Minibinder designs against a ribbon-helix-helix protein

Target, a ribbon-helix-helix domain-containing protein from Ignavibacteriota (possibly one domain of it): MIKKIITTVLDPEVKDKLYKYSQENYIPAGKIVANSINEFNNSIKTNRDYKLKFNDFDRIKTETFNCSITEDLFKIVVELSTNLGISKRLLLREIITDFVTQKL

Starting binder, 78 residues: SEALAEKLYATLNSLLSEEQFEKLFAIFNPRWEAARKAAGLEEPDEDEDDDEEELLFLISFYRYVRRVLSGEEAEEEQ

The two are predicted to dock like this:
Amino acid sequence: MIKKIITTVLDPEVKDKLYKYSQENYIPAGKIVANSINEFNNSIKTNRDYKLKFNDFDRIKTETFNCSITEDLFKIVVELSTNLGISKRLLLREIITDFVTQKL
Amino acid sequence: SEALAEKLYATLNSLLSEEQFEKLFAIFNPRWEAARKAAGLEEPDEDEDDDEEELLFLISFYRYVRRVLSGEEAEEEQ
């Protein structure tokens, strides 16, 4: 599969929880992110009332987060961000933060 | 530029299997993060897509991969 690299910013505690879960379960961080993207994409496509709940993020105390994903998922992120009218970084921050806080 | 990024991705994916890409990325990324932190760089704004930051990461990752494949740098395992 063709691999691409995505970047976003996360709250430090969200990033810590993501990596802790990754290490404890032997799951690469990129696979956790891929699962979060797929779950969001499926929800928005199958439920017309499903909406991204925009969090009130701390915009100053953040940390950069990079991971590798497939080209297919990268294209999904681009399409979703375009349709929602927000940056890829903000979309990924919302998706990852919700996944980490609600599912992990 | 976008053309450069696409060429770098095409080259990386031709040189590396998916597994090798993940392995080398996992070794490289913490070093990149540590270097950014040591340099005192500000975190990017989540409201903007900064293609230049992503390109710099990609160029640096590509250079690392080339050093590993040429035998000039050993892979480190965790």

The site centered on the target's strands around Lys3–Val9 and Glu63–Ser68, which met the binder's three helices. The binder's acidic loop reached toward target Arg59, Lys88 and Arg89. Nothing was tested at the bench; all structures and binding effects came from computation. Each design was compared with the template, the best binder so far, which initially was the starting sequence.

Design 1. F21L replaced a helix 2 ring lying against target Lys3, Ile5 and Ser68, and L58Q changed a helix 3 residue that grazed target Ile5. The design came out far behind in the prediction. Gln58 touched that isoleucine, but Leu21 found no lasting contact and binder Tyr9 lost its backbone hydrogen bond. Leucine was probably too short to fill the ring's place.

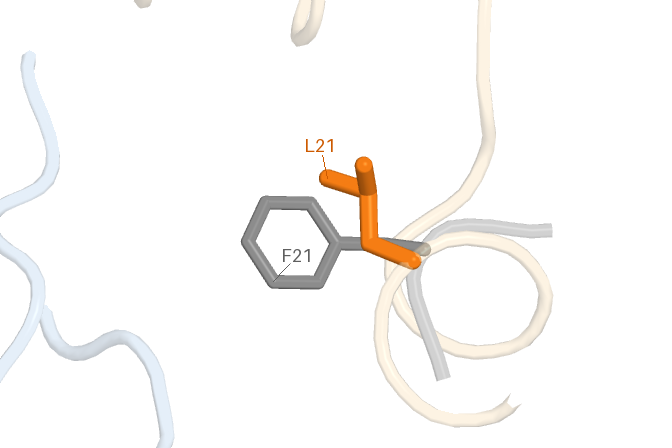
F21L, with the old binder overlaid on the new pose (old side chain gray, new orange, target residues blue where shown, though none is near enough here). In every panel, a dashed line is a polar contact in that particular model; a bond that most other predictions lack is treated as absent in the text.

Design 2. Y9K and E18H were paired. In helix 1, Tyr9 had rested on target Lys4 and Ile5, hydrogen-bonding to the latter's backbone; in helix 2, Glu18 had touched target Met1 and Lys3. Binding was predicted to weaken sharply. His18 kept only the Lys3 contact, while Lys9 placed a positive charge beside target Lys4, probably adding repulsion to the loss of the ring.

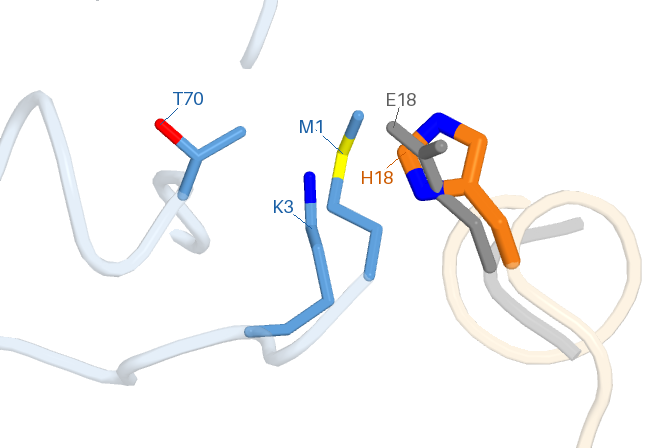
E18H with target Met1, Lys3 and Thr70.

Design 3. E18P altered the contact with target Met1 and Lys3, and W32Y replaced a helix 2 ring that brushed target Asn66. The design was level with the template in silico and was not kept. Pro18 preserved both contacts, and Tyr32 made no stable ones. Proline often fits near a helix's start, and the result suggested that charge at 18 was dispensable.

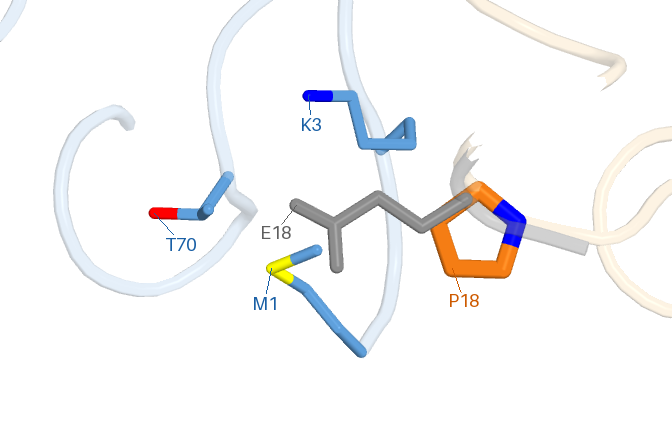
E18P with target Met1, Lys3 and Thr70.

Design 4. E33D shortened helix 2's salt bridge partner for target Lys15, and E48W changed a loop residue whose backbone bonded to target Arg89. This was expected to be a much weaker binder. The pose shifted: Asp33 bonded to the backbone of target Thr64, Trp48 lay on Arg89, and binder Phe21 left target Ile5. Either swap could have displaced the binder.

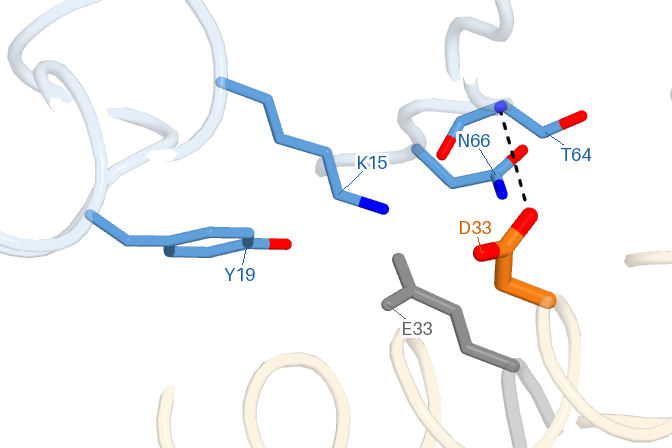
E33D with target Lys15, Tyr19, Thr64 and Asn66.

Design 5. Y9D removed the ring on target Lys4 and Ile5, while E22W removed a helix 2 salt bridge to target Lys3. The pair underperformed in silico. Asp9 formed a salt bridge with Lys4, and Trp22 spread over target Lys3, Pro28 and Gly30. These gains apparently did not repay the lost backbone bond and original charge pair.

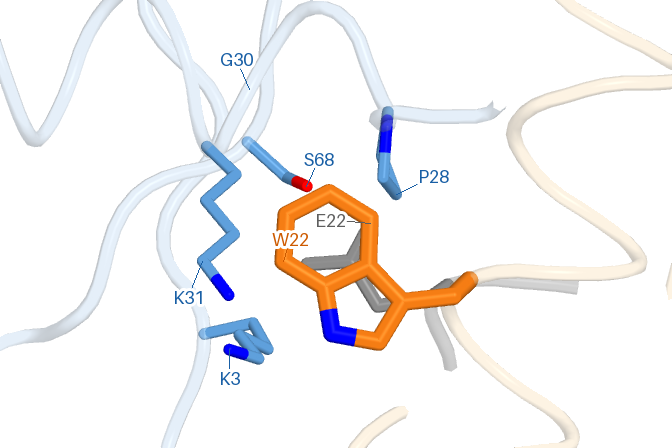
E22W with target Lys3, Pro28, Gly30, Lys31 and Ser68.

Design 6. N13R replaced a helix 1 residue that touched target Ile2 and bonded to the Lys3 backbone; E18I changed the neighbor of target Met1 and Lys3. The swaps were predicted to weaken binding. Both residues kept their packing partners, but Arg13 lacked the hydrogen bond, which a short amide may be better shaped to make.

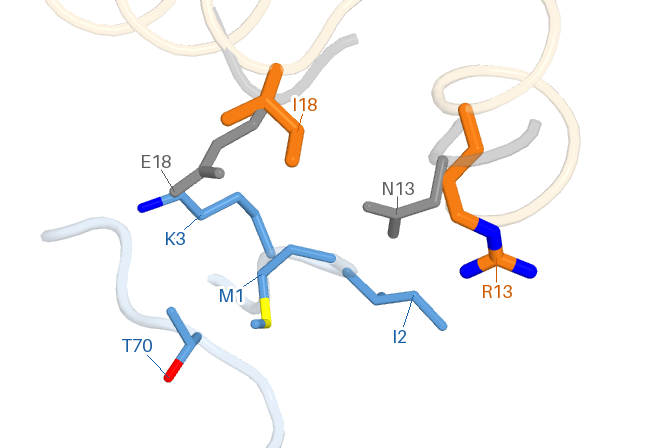
N13R and E18I with target Met1, Ile2, Lys3 and Thr70.

Design 7. E22Y changed the acid paired with target Lys3, and E43S shortened a loop residue that touched target Glu63 and hydrogen-bonded to Thr64. The design came out behind in the prediction. Tyr22 still met Lys3 but could not offset its charge, and Ser43 bonded to target Thr62 instead. Either loss could have mattered.

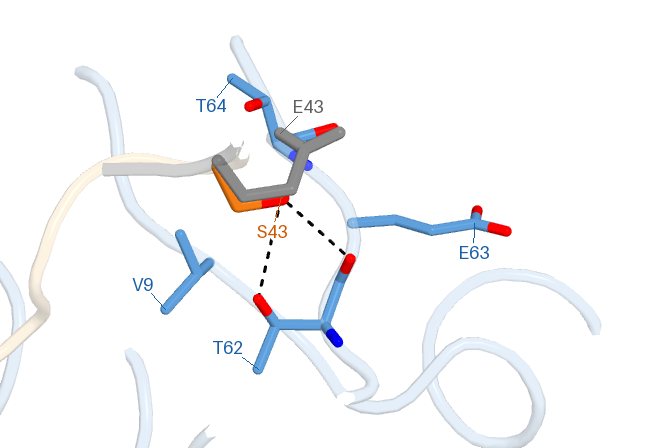
E43S with target Val9, Thr62, Glu63 and Thr64.

Design 8. E18L, beside target Met1 and Lys3, accompanied E54T, at a helix 3 position resting on target Thr7. A weaker binder was expected. Leu18 kept its contacts, and Thr54 bonded to Thr7 and touched target Ile5, which binder Phe61 now left. Disturbed packing around Ile5 was one possible cause.

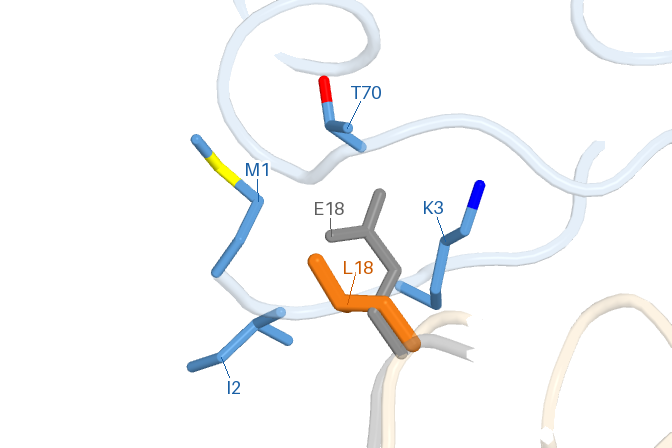
E18L with target Met1, Ile2, Lys3 and Thr70.

Design 9. E18L, again by target Met1 and Lys3, was combined with E43F, replacing the acid on target Glu63 and Thr64. This design underperformed the template in silico. Leu18 held its contacts, and Phe43 covered target Thr62 through Thr64 without hydrogen bonds, while binder Pro44 left target Val9. A ring may have suited this polar stretch poorly.

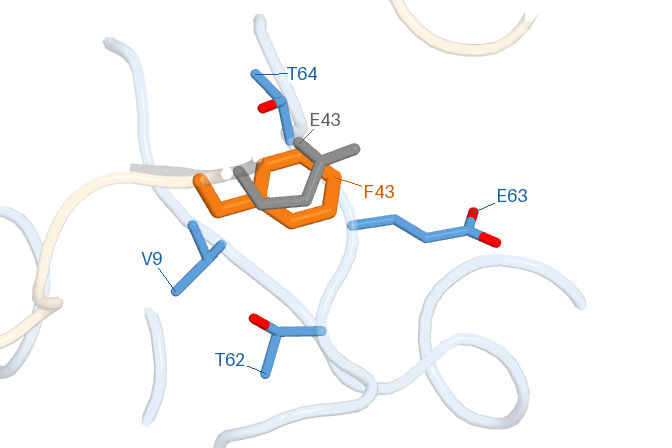
E43F with target Val9, Thr62, Glu63 and Thr64.

Design 10. In helix 3, D51W replaced a residue with no lasting target contact, and E54P replaced one on target Thr7. Predicted binding was essentially unchanged, so the template stayed. Pro54 remained on Thr7, and Trp51 reached target Thr7, Val9, Thr64 and Arg89. The loop's loss of salt bridges to target Arg59 may have canceled the added packing.

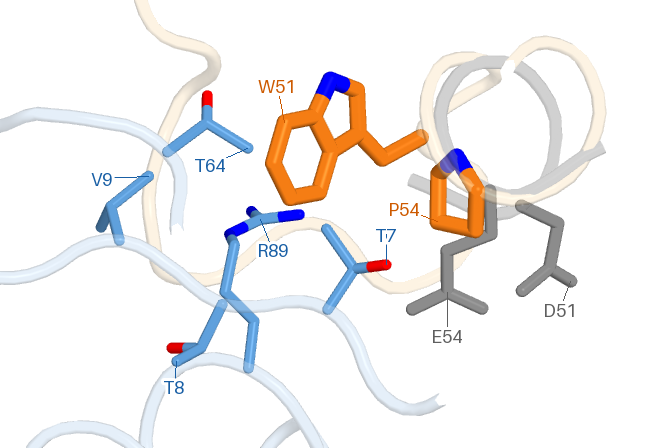
D51W and E54P with target Thr7, Thr8, Val9, Thr64 and Arg89, the old binder overlaid on the new pose.

Design 11. E18K and E22A replaced both acids touching target Lys3, the first also touching Met1. Together they were predicted to weaken binding. Lys18 kept both contacts, but Ala22 no longer held the target. Removing the salt bridge while adding positive charge nearby was probably unfavorable.

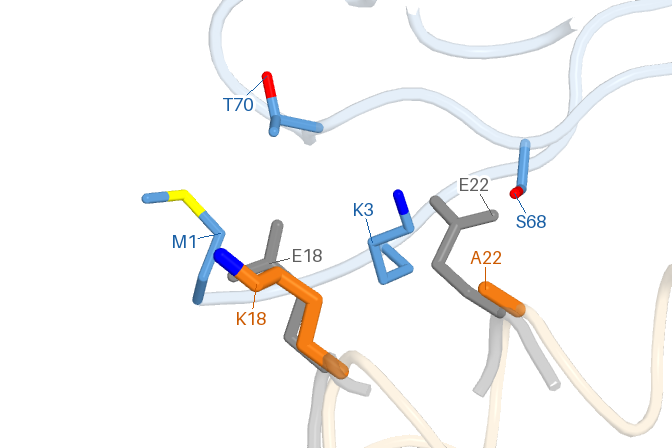
E18K and E22A with target Met1, Lys3, Ser68 and Thr70.

Design 12. E22D shortened the partner of target Lys3, and E48R reversed the charge of the loop residue whose backbone bonded to target Arg89. The design came out ahead in the prediction and became the template. Asp22 retained the salt bridge and added a hydrogen bond to target Ser68, plausibly a better fit. Arg48 only skimmed Arg89, but the loop rearranged, with binder Glu42 pairing backbone to backbone with target Thr64. Neither swap could be credited alone.

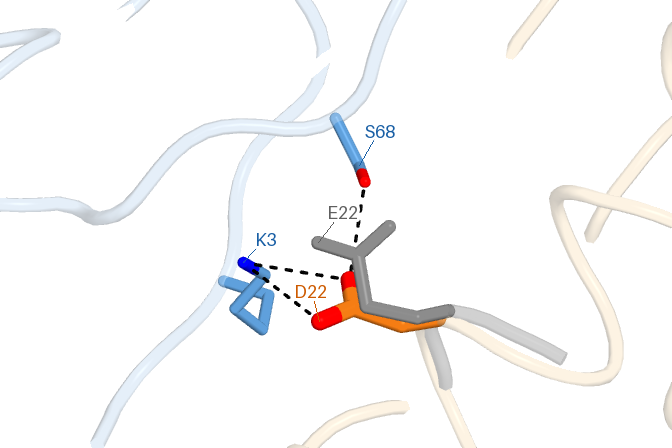
E22D with target Lys3 and Ser68.

Design 13. R36M in helix 2 and E46P in the loop changed residues that had no stable target contact in the new template. The design outperformed it in silico, and both swaps were carried forward. Neither new residue engaged the target, yet binder Asn29, Pro44 and Glu54 gained contacts with target Asn66, Arg89 and Thr7, respectively. The effect seemed indirect, perhaps through proline stiffening the loop.

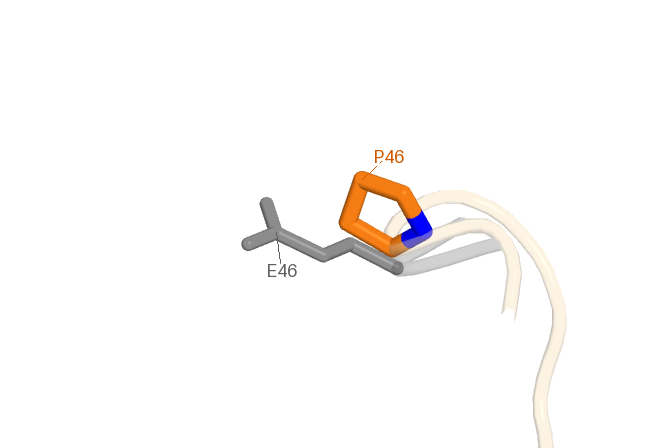
E46P, with no target residue near enough to show.

Design 14. F21R replaced the ring on target Lys3, Ile5 and Ser68, and D49E lengthened a loop residue that grazed target Arg89. A far weaker binder was expected. Glu49 made no lasting contact, Arg21 only brushed target Met1, and binder Asn13 and Glu18 lost contacts at the target's N-terminus. Arginine likely suited neither hydrophobic Ile5 nor positive Lys3.

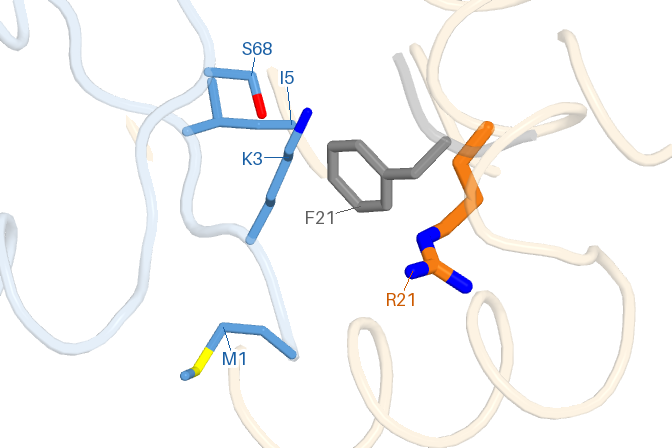
F21R with target Met1, Lys3, Ile5 and Ser68.

Design 15. F21L and F61K replaced two rings on target Ile5, from helices 2 and 3; Phe21 had also touched target Lys3 and Ser68. The design fell far behind in the prediction. The model could not place it reliably, so new contacts were unknown. Stripping hydrophobic cover from Ile5 was a likely cause.

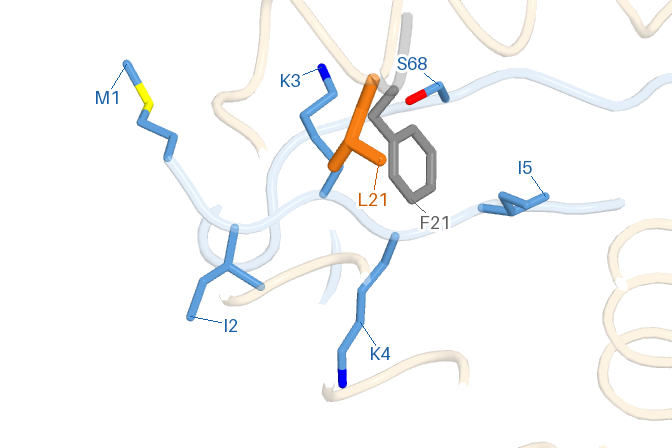
F21L with target Met1 through Ile5 and Ser68, the variant overlaid on the template's pose.

Design 16. E33D shortened the acid that now engaged target Lys15 and Tyr19, while E42P replaced a loop residue bridging to target Lys61 and bonding to Thr64. Binding was predicted to weaken. Asp33 kept Lys15 but missed Tyr19, and Pro42 lost its contacts. Proline has no backbone NH to donate, which may have broken the pairing with Thr64.

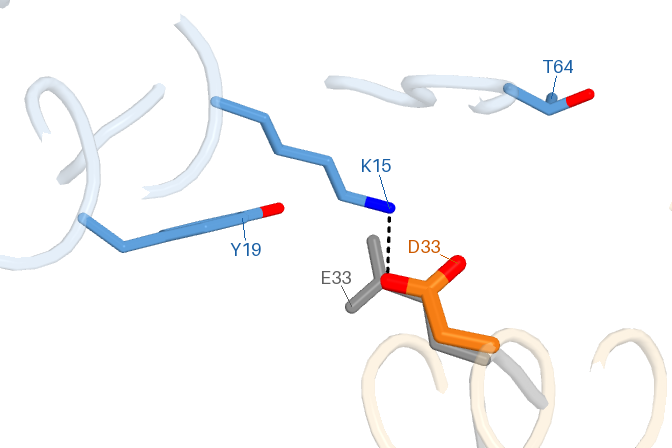
E33D with target Lys15, Tyr19 and Thr64.

Design 17. E18N changed the residue on target Met1 and Lys3, now also bonded to the Met1 backbone, and E33M replaced the partner of target Lys15 and Tyr19. The pair underperformed in silico. Asn18 preserved its contacts, whereas Met33 only grazed its neighbors, so the lost salt bridge and hydrogen bond were the likelier cause.

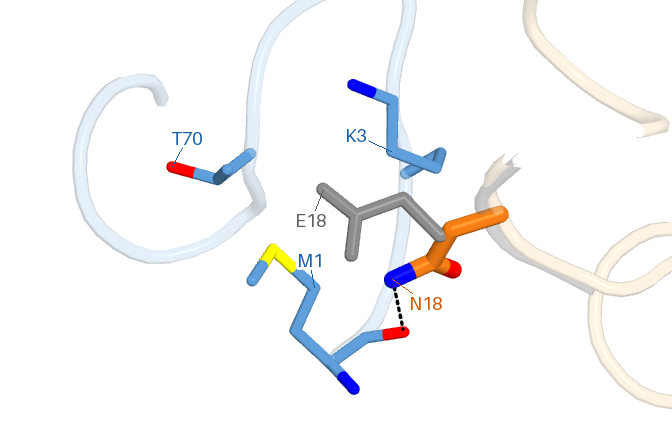
E18N with target Met1, Lys3 and Thr70.

The best overall was design 13, carrying E22D, R36M, E46P and E48R, which came out far ahead of the starting binder in the prediction: SEALAEKLYATLNSLLSEEQFDKLFAIFNPRWEAAMKAAGLEEPDPDRDDDEEELLFLISFYRYVRRVLSGEEAEEEQ

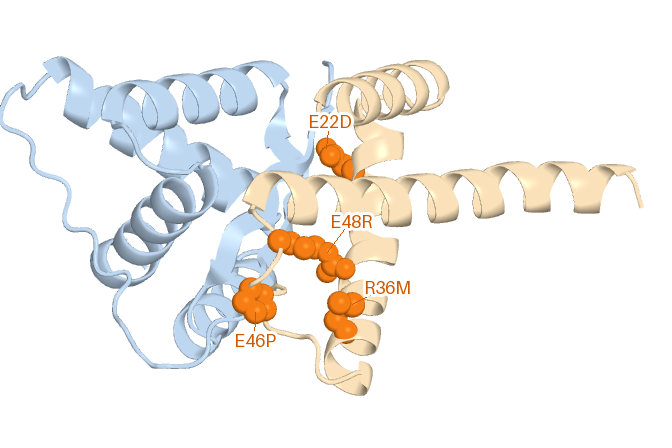
The final complex, with the target pale blue, the binder pale orange and side chains changed from the start as orange spheres.

Since swaps always came in pairs, preferences at single positions remained inferences. The predictions favored aromatic cover for target Ile5, supplied by binder Phe21, Phe25, Phe57 and Phe61; every design lacking Phe21 fell far behind. They also favored binder Tyr9 and Asn13, which hydrogen-bonded to the backbone of the target's first strand.

Around that center, the predictions favored acids of suitable length facing lysines: binder Asp22 for target Lys3 and Ser68, Glu33 for target Lys15 and Tyr19, and Glu42 for target Lys61, with its backbone free to pair with Thr64. They argued against uncharged residues at binder positions 22 and 33, positive charge next to target Lys3 or Lys4, and trading polar bonds for bulk. Proline was tolerated at binder positions 18 and 54 and accompanied a predicted gain at 46, but was disfavored at 42, where the backbone itself met the target.